Client: An aromatic side chain, a tyrosine on a strand of the bacterial addiction module toxin RelE, lies against the binder I am considering, a 94-residue helical miniprotein.

The RelE target is: MENYKPYFAPEFLKQTEKHQHLKKILAKKVRLLCENPYANCKSELLVGELKGLRSARVTKSFRIIFTICEECRNRKFQNLVGCSNTICKEMDLKTTIFLTFGTHDMAYSKKPSIK

The starting binder is: MSIEEFIKKVEEVAKKTEYKEEYDELIKLLKKYKKEYGDEIKEEDVLLALSEYQYLKMKFLKKNGKYSEKEVDKAIEDSLSSAIIFENLLKEDN

Modelled complex:
């Protein structure tokens, strides 16, 4: 079975560097979201201003904000995450795009970006 | 910074890091990118190369037999650490 390819946005890496105590559990969640980004880690579609993006549970209080390239392309959410047509064409459809993570309030308060 | 300059920086980090194997694979992908797309590197190109490297690593671990979930998770943890280092290298030169 083919895994989804992980892509780590700079903000996701920044939060990982800031919260290094979570790196081990993040690695597990990254694996699971690359194995099945629709079913694993309580993946769910967001509503409101982040409509079209997904969240996944890291811990009780921490969430990953992510998207899936094939879903983003099909529903045309590229502008929401700043994905240009050039980047979108180069990115594999089976890519799980890790945009950011944080506590529930903090993770939803920032406009996500693939850059 | 040119992609050749960035590759040299990654090579220097590779000599000192416990993540040498990851860095060697990333260097191969960056050289492929230089050959295919030219000499100027963008942050997006590095992040795409990291994505491809991580994907290949996960496939390689599965191809070589049954690896425990802990072994795969450790490889991903190391890849996050190396990706943070690479992102910081990009910021340092900008």
């Amino acid at each position: 079975m083919e895994n989804y390819k992980p892509y780590f946005a700079p903000e996701f890496l920044k939060q990982t560097e800031k919260h290094q105590h979570l790196k081990k559990i993040l690695a597990k969640k990254v694996r699971l979201l690359c194995e099945n980004p629709y079913a694993n880690c309580k993946s769910e579609l967001l509503v409101g201003e982040l409509k079209g993006l997904r969240s996944a549970r890291v811990t009780k209080s921490f969430r990953i904000i992510f998207t899936i390239c094939e879903e983003c392309r099909n529903r045309k959410f590229q502008n929401l995450v700043g994905c240009s047509n050039t980047i979108c064409k180069e990115m594999d459809l089976k890519t799980t795009i890790f945009l950011t993570f944080g506590t529930h309030d903090m993770a939803y308060s920032k406009k996500p970006s693939i850059k | 910074m040119s992609i050749e300059e960035f590759i040299k920086k990654v090579e220097e980090v590779a000599k000192k890091t416990e993540y040498k194997e990851e860095y060697d694979e990333l260097i191969k992908l960056l050289k492929k990118y230089k050959k295919e797309y030219g000499d100027e590197i963008k942050e997006e190109d590095v992040l795409l190369a990291l994505s491809e490297y991580q994907y290949l690593k996960m496939k390689f671990l599965k191809k070589n037999g049954k690896y425990s979930e802990k072994e795969v998770d450790k490889a991903i943890e190391d890849s996050l650490s190396s990706a943070i280092i690479f992102e910081n290298l990009l910021k340092e030169d900008n």

How do they meet?

Consultant: All structures and binding outcomes here are computed, and none has experimental support. That tyrosine is the target's Tyr7, which with Pro6 faces the binder's third helix. The fourth helix runs across target Phe8, Leu13, Ala27 and Val30, and past the charged Glu17, Lys23 and Arg31. Each step is compared with the template, meaning the best design so far.

Client: What does Glu87Tyr do, on the fourth helix?

Consultant: Predicted binding is essentially unchanged. The tyrosine rests on target Pro10, as the glutamate does, and finds no new partner, although binder Lys62 now reaches target Asn3. The template keeps Glu87.

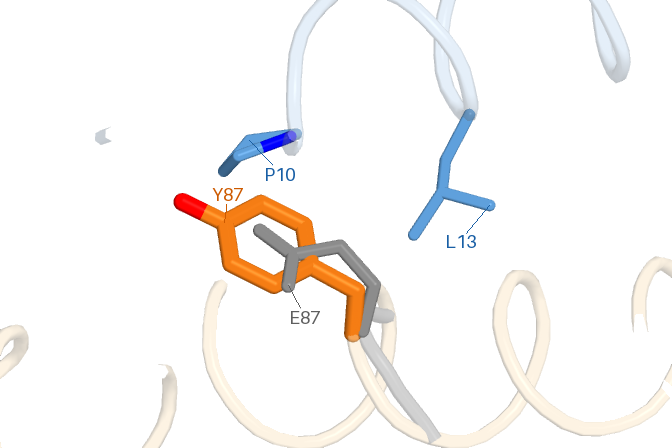
Glu87Tyr beside target Pro10 and Leu13, with the old side chain in gray, the new one in orange and target residues in blue. Each close-up shows one of several predicted models, with close polar atoms joined by dashes; a bond that most other predictions lack is treated as absent in the text.

Client: And Tyr33Arg + Leu48Met?

Consultant: This pair is predicted to bind more tightly and becomes the template. On the second helix, Tyr33 has no lasting target contact, whereas arginine forms a salt bridge with RelE's Glu90. On the third, the longer, flexible methionine keeps leucine's contact with target Tyr7 and extends to Glu90 and Met91. Binder Tyr55 also meets target Tyr4. Either substitution could account for the gain.

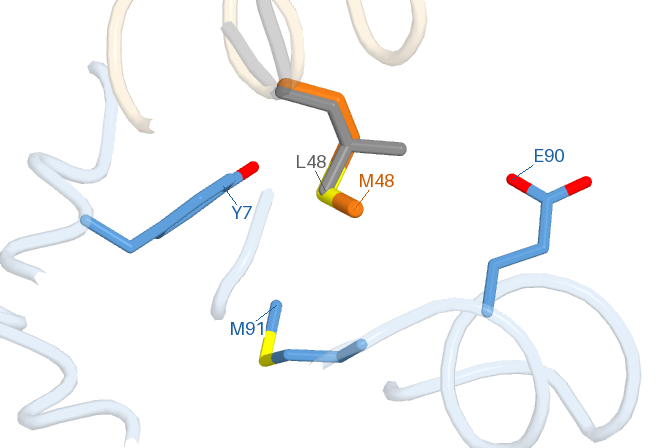
Leu48Met with target Tyr7, Glu90 and Met91.

Client: What about Glu87Tyr on this template?

Consultant: Here it is expected to enhance affinity, and it is carried forward. The ring now spans target Leu13 as well as Pro10, and binder Tyr37 settles against target Glu90, while binder Ser51 loses touch with target Lys5. Covering more nonpolar surface plausibly helps. The same substitution can evidently fare differently in different backgrounds.

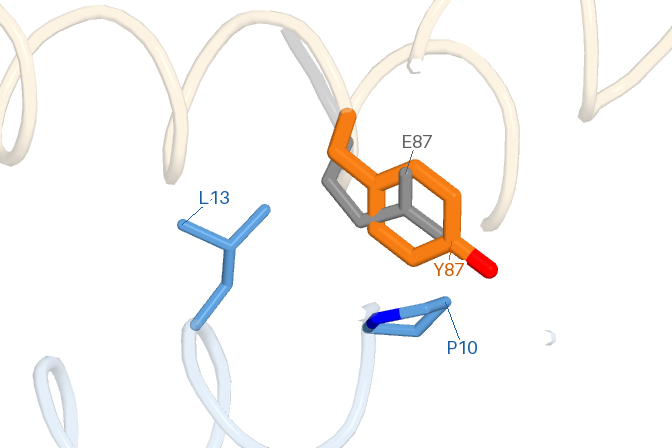
Glu87Tyr with target Pro10 and Leu13.

Client: How does Met58Glu + Glu69Ser + Ile76Val + Leu80Met fare?

Consultant: Predicted binding is weaker, so the template stays. Met58 lies against RelE's Glu2, Pro6 and Cys34, but glutamate only grazes Asn3. Ser69 gives up the salt bridge to target Arg31, and the shorter Val76 holds target Ala27 and Val30 without reaching that arginine. Met80 adds Ala27 to its contact with target Phe8. The losses seem to outweigh that addition, though no single substitution can be blamed.

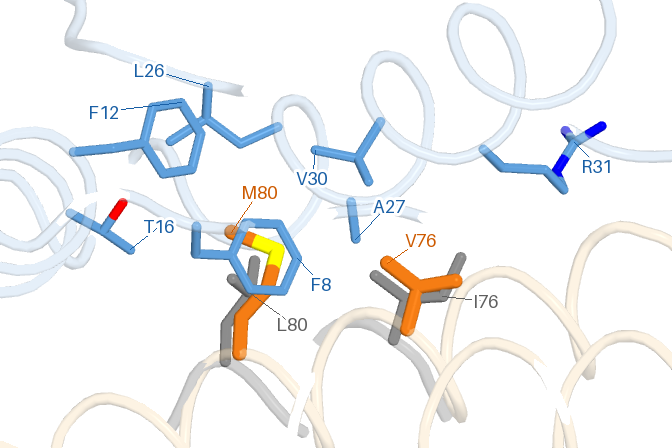
Leu80Met and Ile76Val among target residues including Phe8, Ala27, Val30 and Arg31.

Client: What happens with Ser81Glu?

Consultant: It is expected to reduce affinity and is dropped. Serine, on the fourth helix, hydrogen-bonds to target Lys23, and glutamate turns that into a salt bridge. The contacts alone don't explain the loss. Perhaps the cost of immobilizing and partly desolvating a long charged side chain exceeds the return.

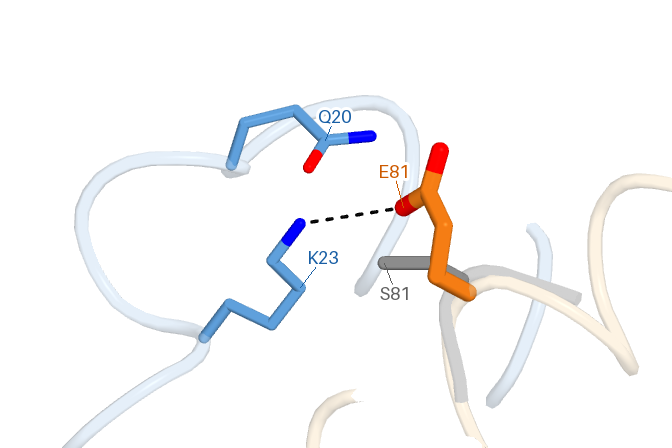
Ser81Glu with target Gln20 and Lys23.

Client: And Glu69Arg + Ser81Asp?

Consultant: Predicted binding stays about level, and the template is retained. Arg69 still lies against target Arg31, but like charges now replace the salt bridge. Asp81 both touches and pairs with target Lys23. The effects may offset each other, or both may be small.

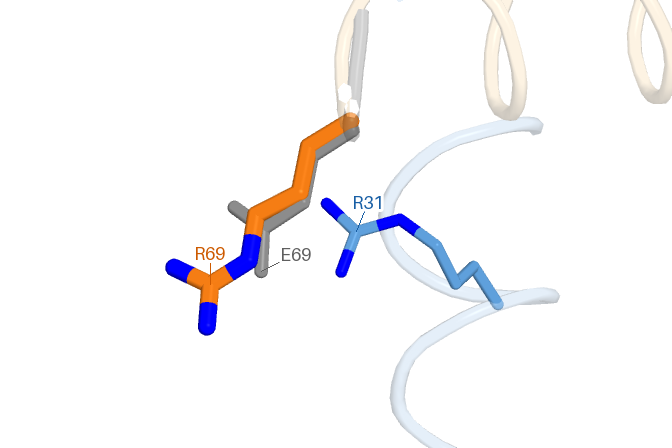
Glu69Arg next to target Arg31.

Client: On the third helix, what does Ser51Glu + Glu52Asn do?

Consultant: The pair is predicted to destabilize the complex and is not kept. Glu51 makes a salt bridge with target Lys5, to which Asn52 hydrogen-bonds, but serine's hydrogen bond to the backbone of target Pro6 disappears. Binder Met48 also leaves target Tyr7, Gln54 leaves Pro6 and Tyr37 leaves Glu90. Despite gains elsewhere, including a salt bridge from binder Glu44 to target Lys115, the helix appears less well seated on the strand.

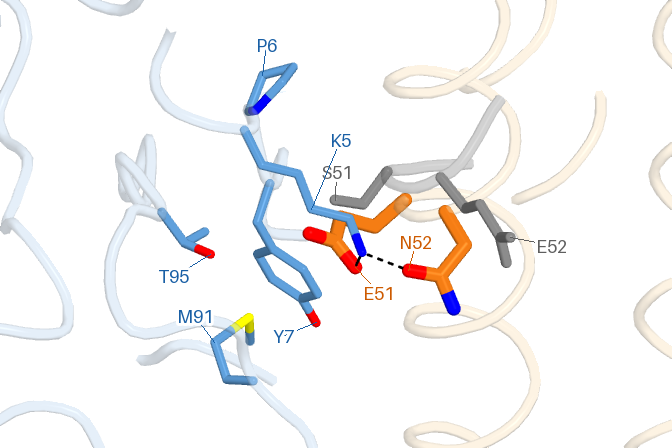
Ser51Glu and Glu52Asn near target Lys5, Pro6 and Tyr7.

Client: How about Arg33Lys + Glu52Gln + Ile76Thr + Ala83Tyr?

Consultant: This design is predicted to bind more weakly, leaving the template as it is. Lys33 preserves the salt bridge to target Glu90, and Gln52 hydrogen-bonds to target Lys5. Thr76, like valine earlier, loses target Arg31. Tyr83 covers target Phe8 and Leu13, where alanine only brushes Leu13, but binder Ile84 loses its own hold on that leucine. Crowding there or the smaller residue at 76 could be responsible.

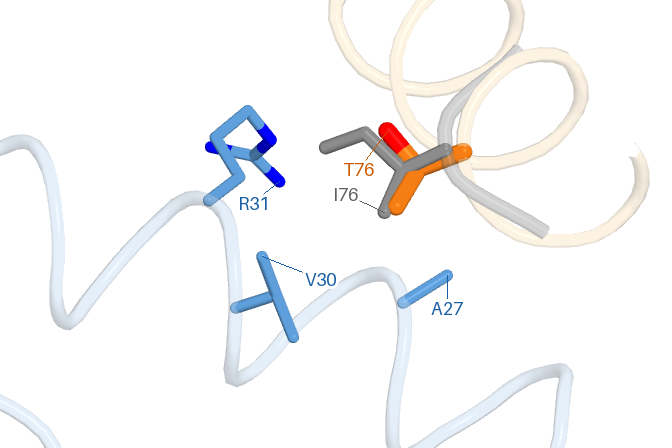
Ile76Thr with target Ala27, Val30 and Arg31.

Client: What comes of Lys31Arg + Glu43Gln + Leu50His + Asn94Gln?

Consultant: Predicted binding is stronger, and all four enter the template. Binder positions 31 and 94 have no steady target contact before or after, and Gln43 only skims target Pro10 and Lys115. His50 trades leucine's faint contact with target Leu13 for packing against Phe8, which binder Gln54 releases. Binder Leu80 gains target Lys23, while binder Glu52 comes near the like-charged target Asp92. Ring-on-ring packing at 50 is an attractive explanation, but this step doesn't isolate it.

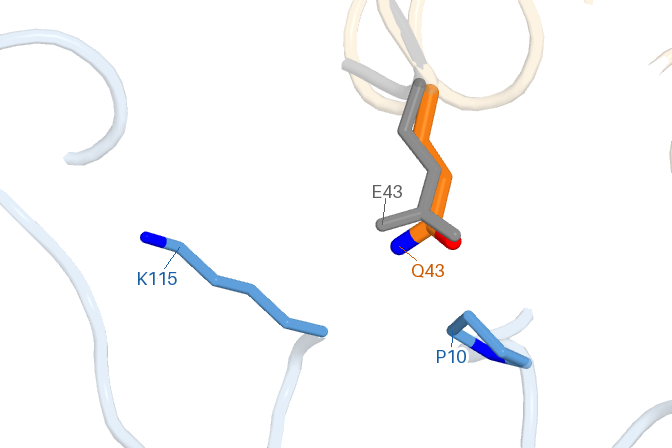
Glu43Gln with target Pro10 and Lys115.

Client: And Glu22Ser, in a binder loop?

Consultant: It is predicted to stabilize the complex, so it joins the template. Neither residue makes steady contact with RelE, and the only interface change is that binder Tyr37 eases off target Glu90. The contacts don't explain this result; an effect on the loop's shape or the binder's charge is conceivable.

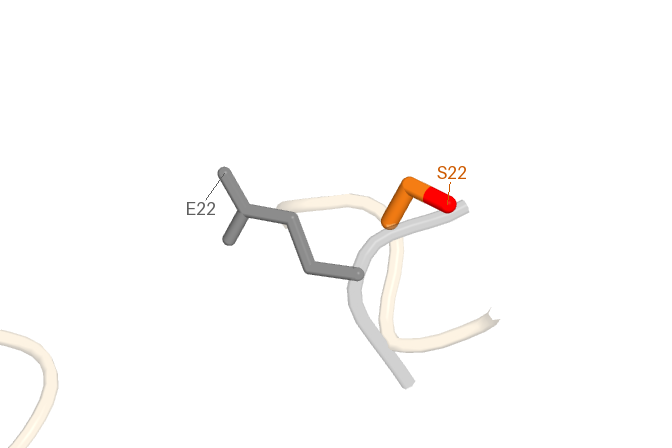
Glu22Ser, with no target residue near enough to draw.

Client: What does His50Asn do?

Consultant: Affinity is expected to fall, and histidine stays. In this template His50 touches target Phe8 only lightly, and asparagine has no stable partner at all. Binder Gln54 returns to Phe8, but Leu80 loses target Lys23. This single substitution suggests the ring contributes something, perhaps partly by positioning its neighbors.

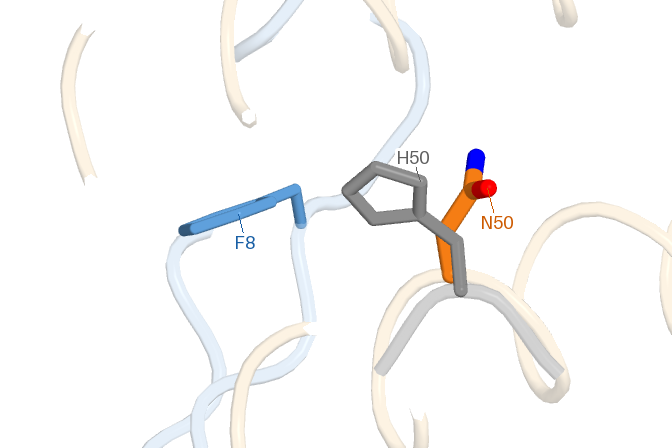
His50Asn beside target Phe8.

Client: How does Lys59Phe + Lys62Tyr + Ile84Pro + Tyr87Lys fare?

Consultant: It is predicted to bind far more weakly and is discarded. Ile84 nestles among target Leu13, Thr16 and Glu17; proline loses them all and, lacking a backbone NH, may distort the helix. Lys87 abandons target Pro10 and Leu13, hardly reaching Glu17. Tyr62 touches target Asn3 and Arg31 but replaces a salt bridge to Glu35 with a hydrogen bond, and Phe59 finds no partner. Uncovering the Leu13 patch is a likely contributor.

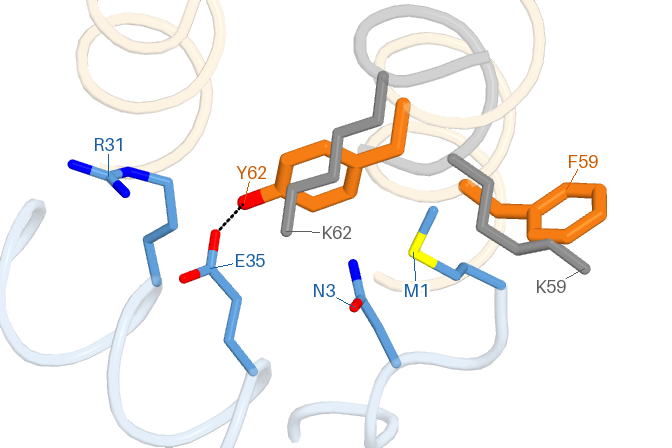
Lys62Tyr and Lys59Phe with target Met1, Asn3, Arg31 and Glu35.

Client: What about Ile3Val + Asp93Asn?

Consultant: Expected affinity hardly moves, and neither is adopted. These positions, on the first and fourth helices, make no steady target contact either way. Binder Tyr37 picks up target Glu90 and Tyr87 picks up Lys14, without apparent benefit.

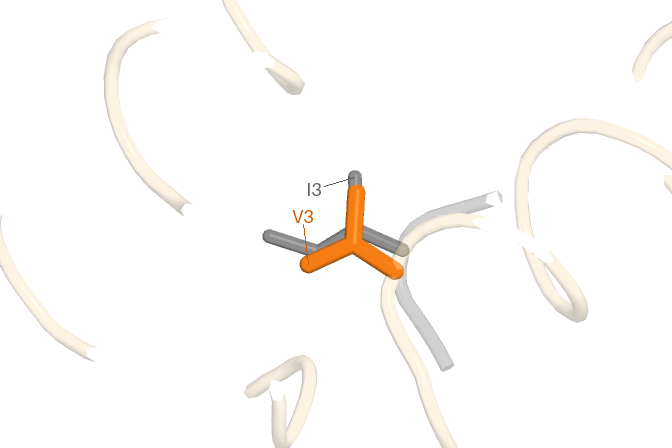
Ile3Val, with no target residue close enough to show.

Client: And Tyr37Lys + Tyr53Lys?

Consultant: The pair is expected to reduce affinity, so both tyrosines remain. Lys37 forms a salt bridge with target Glu90, which tyrosine merely brushes, while position 53 stays off the interface. The contacts offer no clear cause. Binder Arg33 already pairs with that glutamate, and the rings may support the binder's own fold.

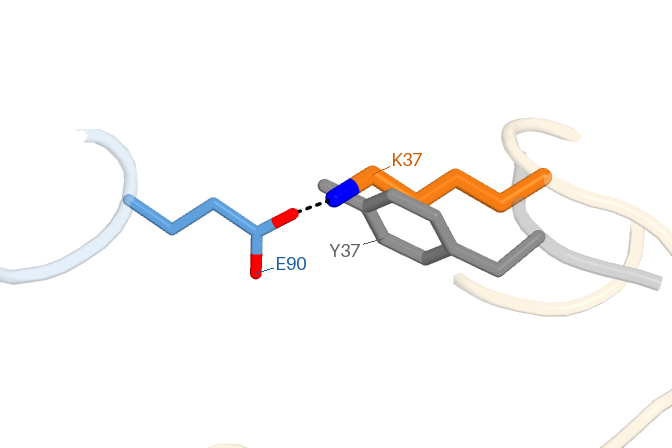
Tyr37Lys with target Glu90.

Client: What does Lys16Asp + Asp93Asn give?

Consultant: Weaker predicted binding, and the template stands. Neither position has a lasting contact with RelE, and binder Glu52 even moves clear of target Asp92, so the contacts don't account for it. Since Asp93Asn also appears in a neutral step, suspicion falls on Lys16Asp, which reverses a charge and puts a poor helix former in the first helix.

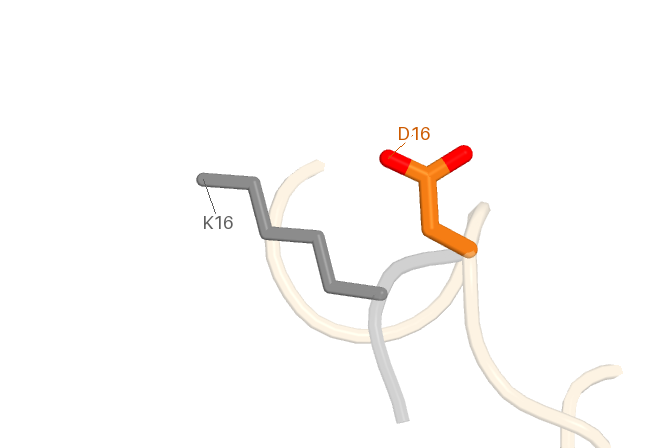
Lys16Asp, with no target residue within drawing range.

Client: How about Glu77Gln, on the fourth helix?

Consultant: It is predicted to bind about as tightly, so Glu77 is kept. Both side chains lie along target Lys23 and Lys24 without a salt bridge, which suggests the negative charge adds little here.

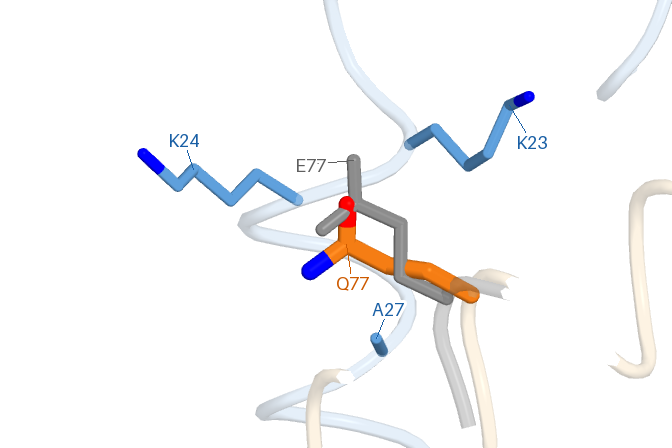
Glu77Gln with target Lys23, Lys24 and Ala27.

Client: And Arg33Asn + Met48Glu + Lys62Arg + Ile84Leu?

Consultant: Predicted binding is much weaker, and the set is rejected. Asn33 loses the salt bridge to target Glu90, and Arg62 the one to Glu35. Glu48 scarcely touches target Tyr7 and leaves Glu90 and Met91, a charge being a poor replacement for methionine's nonpolar packing. Leu84 retains target Leu13 and Glu17 but not Thr16, and binder Asn88 loses its hydrogen bond to Glu17. With so much loosened at once, the blame can't be divided.

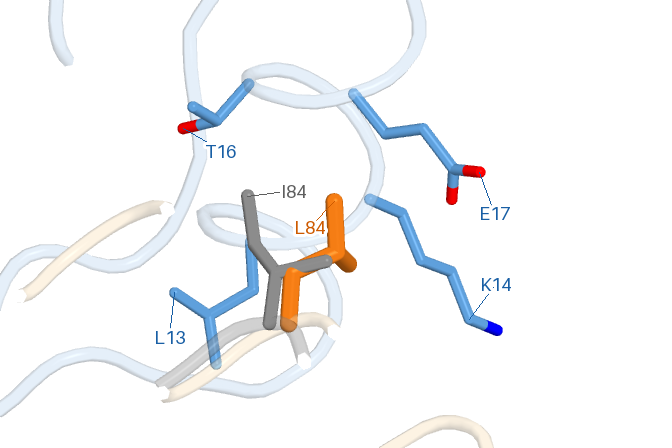
Ile84Leu with target Leu13, Lys14, Thr16 and Glu17.

Client: Which design is best overall?

Consultant: The template carrying Glu22Ser + Lys31Arg + Tyr33Arg + Glu43Gln + Leu48Met + Leu50His + Glu87Tyr + Asn94Gln. It is predicted to bind far more tightly than the start, with a confidently modelled interface.

Its sequence is: MSIEEFIKKVEEVAKKTEYKESYDELIKLLRKRKKEYGDEIKQEDVLMAHSEYQYLKMKFLKKNGKYSEKEVDKAIEDSLSSAIIFYNLLKEDQ

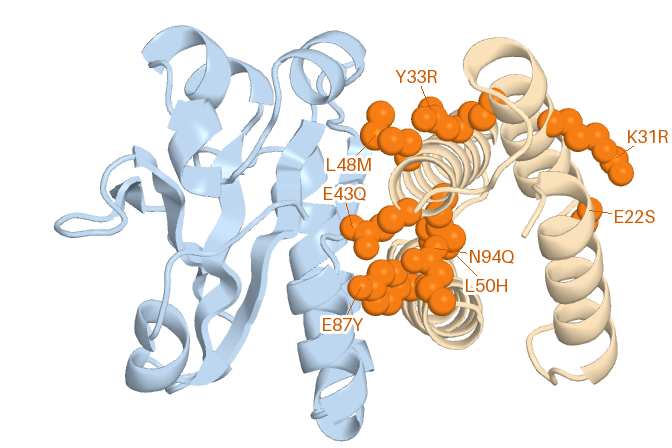
The whole final complex, with the target in pale blue, the binder in pale orange and side chains that differ from the start as orange spheres.

Client: So what does this target want from a binder?

Consultant: The predictions favor nonpolar coverage along two helices. On the third, binder Leu47 and Met48 cover target Tyr7, Met58 covers Pro6 and Cys34, and Tyr55 lies along the target from Asn3 to Pro6. Small Ser51 bonds to the strand's backbone, and histidine is preferred to asparagine at 50. On the fourth, binder Ile76 spans target Ala27, Val30 and Arg31, Leu80 meets Phe8, Ile84 fits by Leu13 and Thr16, and Tyr87 covers Pro10 and Leu13.

Around these, the favored design pairs binder Arg33 with target Glu90, Lys62 with Glu35, Glu52 with Lys5, and Glu69 and Asp73 with Arg31, while binder Ser81 and Asn88 hydrogen-bond to target Lys23 and Glu17.

The predictions argue against glutamate at binder position 81 and, with less certainty because the substitutions come in groups, against charges at 48, 51, 58 or 87, smaller residues at 76, and proline at 84. They give no reliable reward for simply adding a salt bridge, and they caution against treating positions away from the interface as free to change.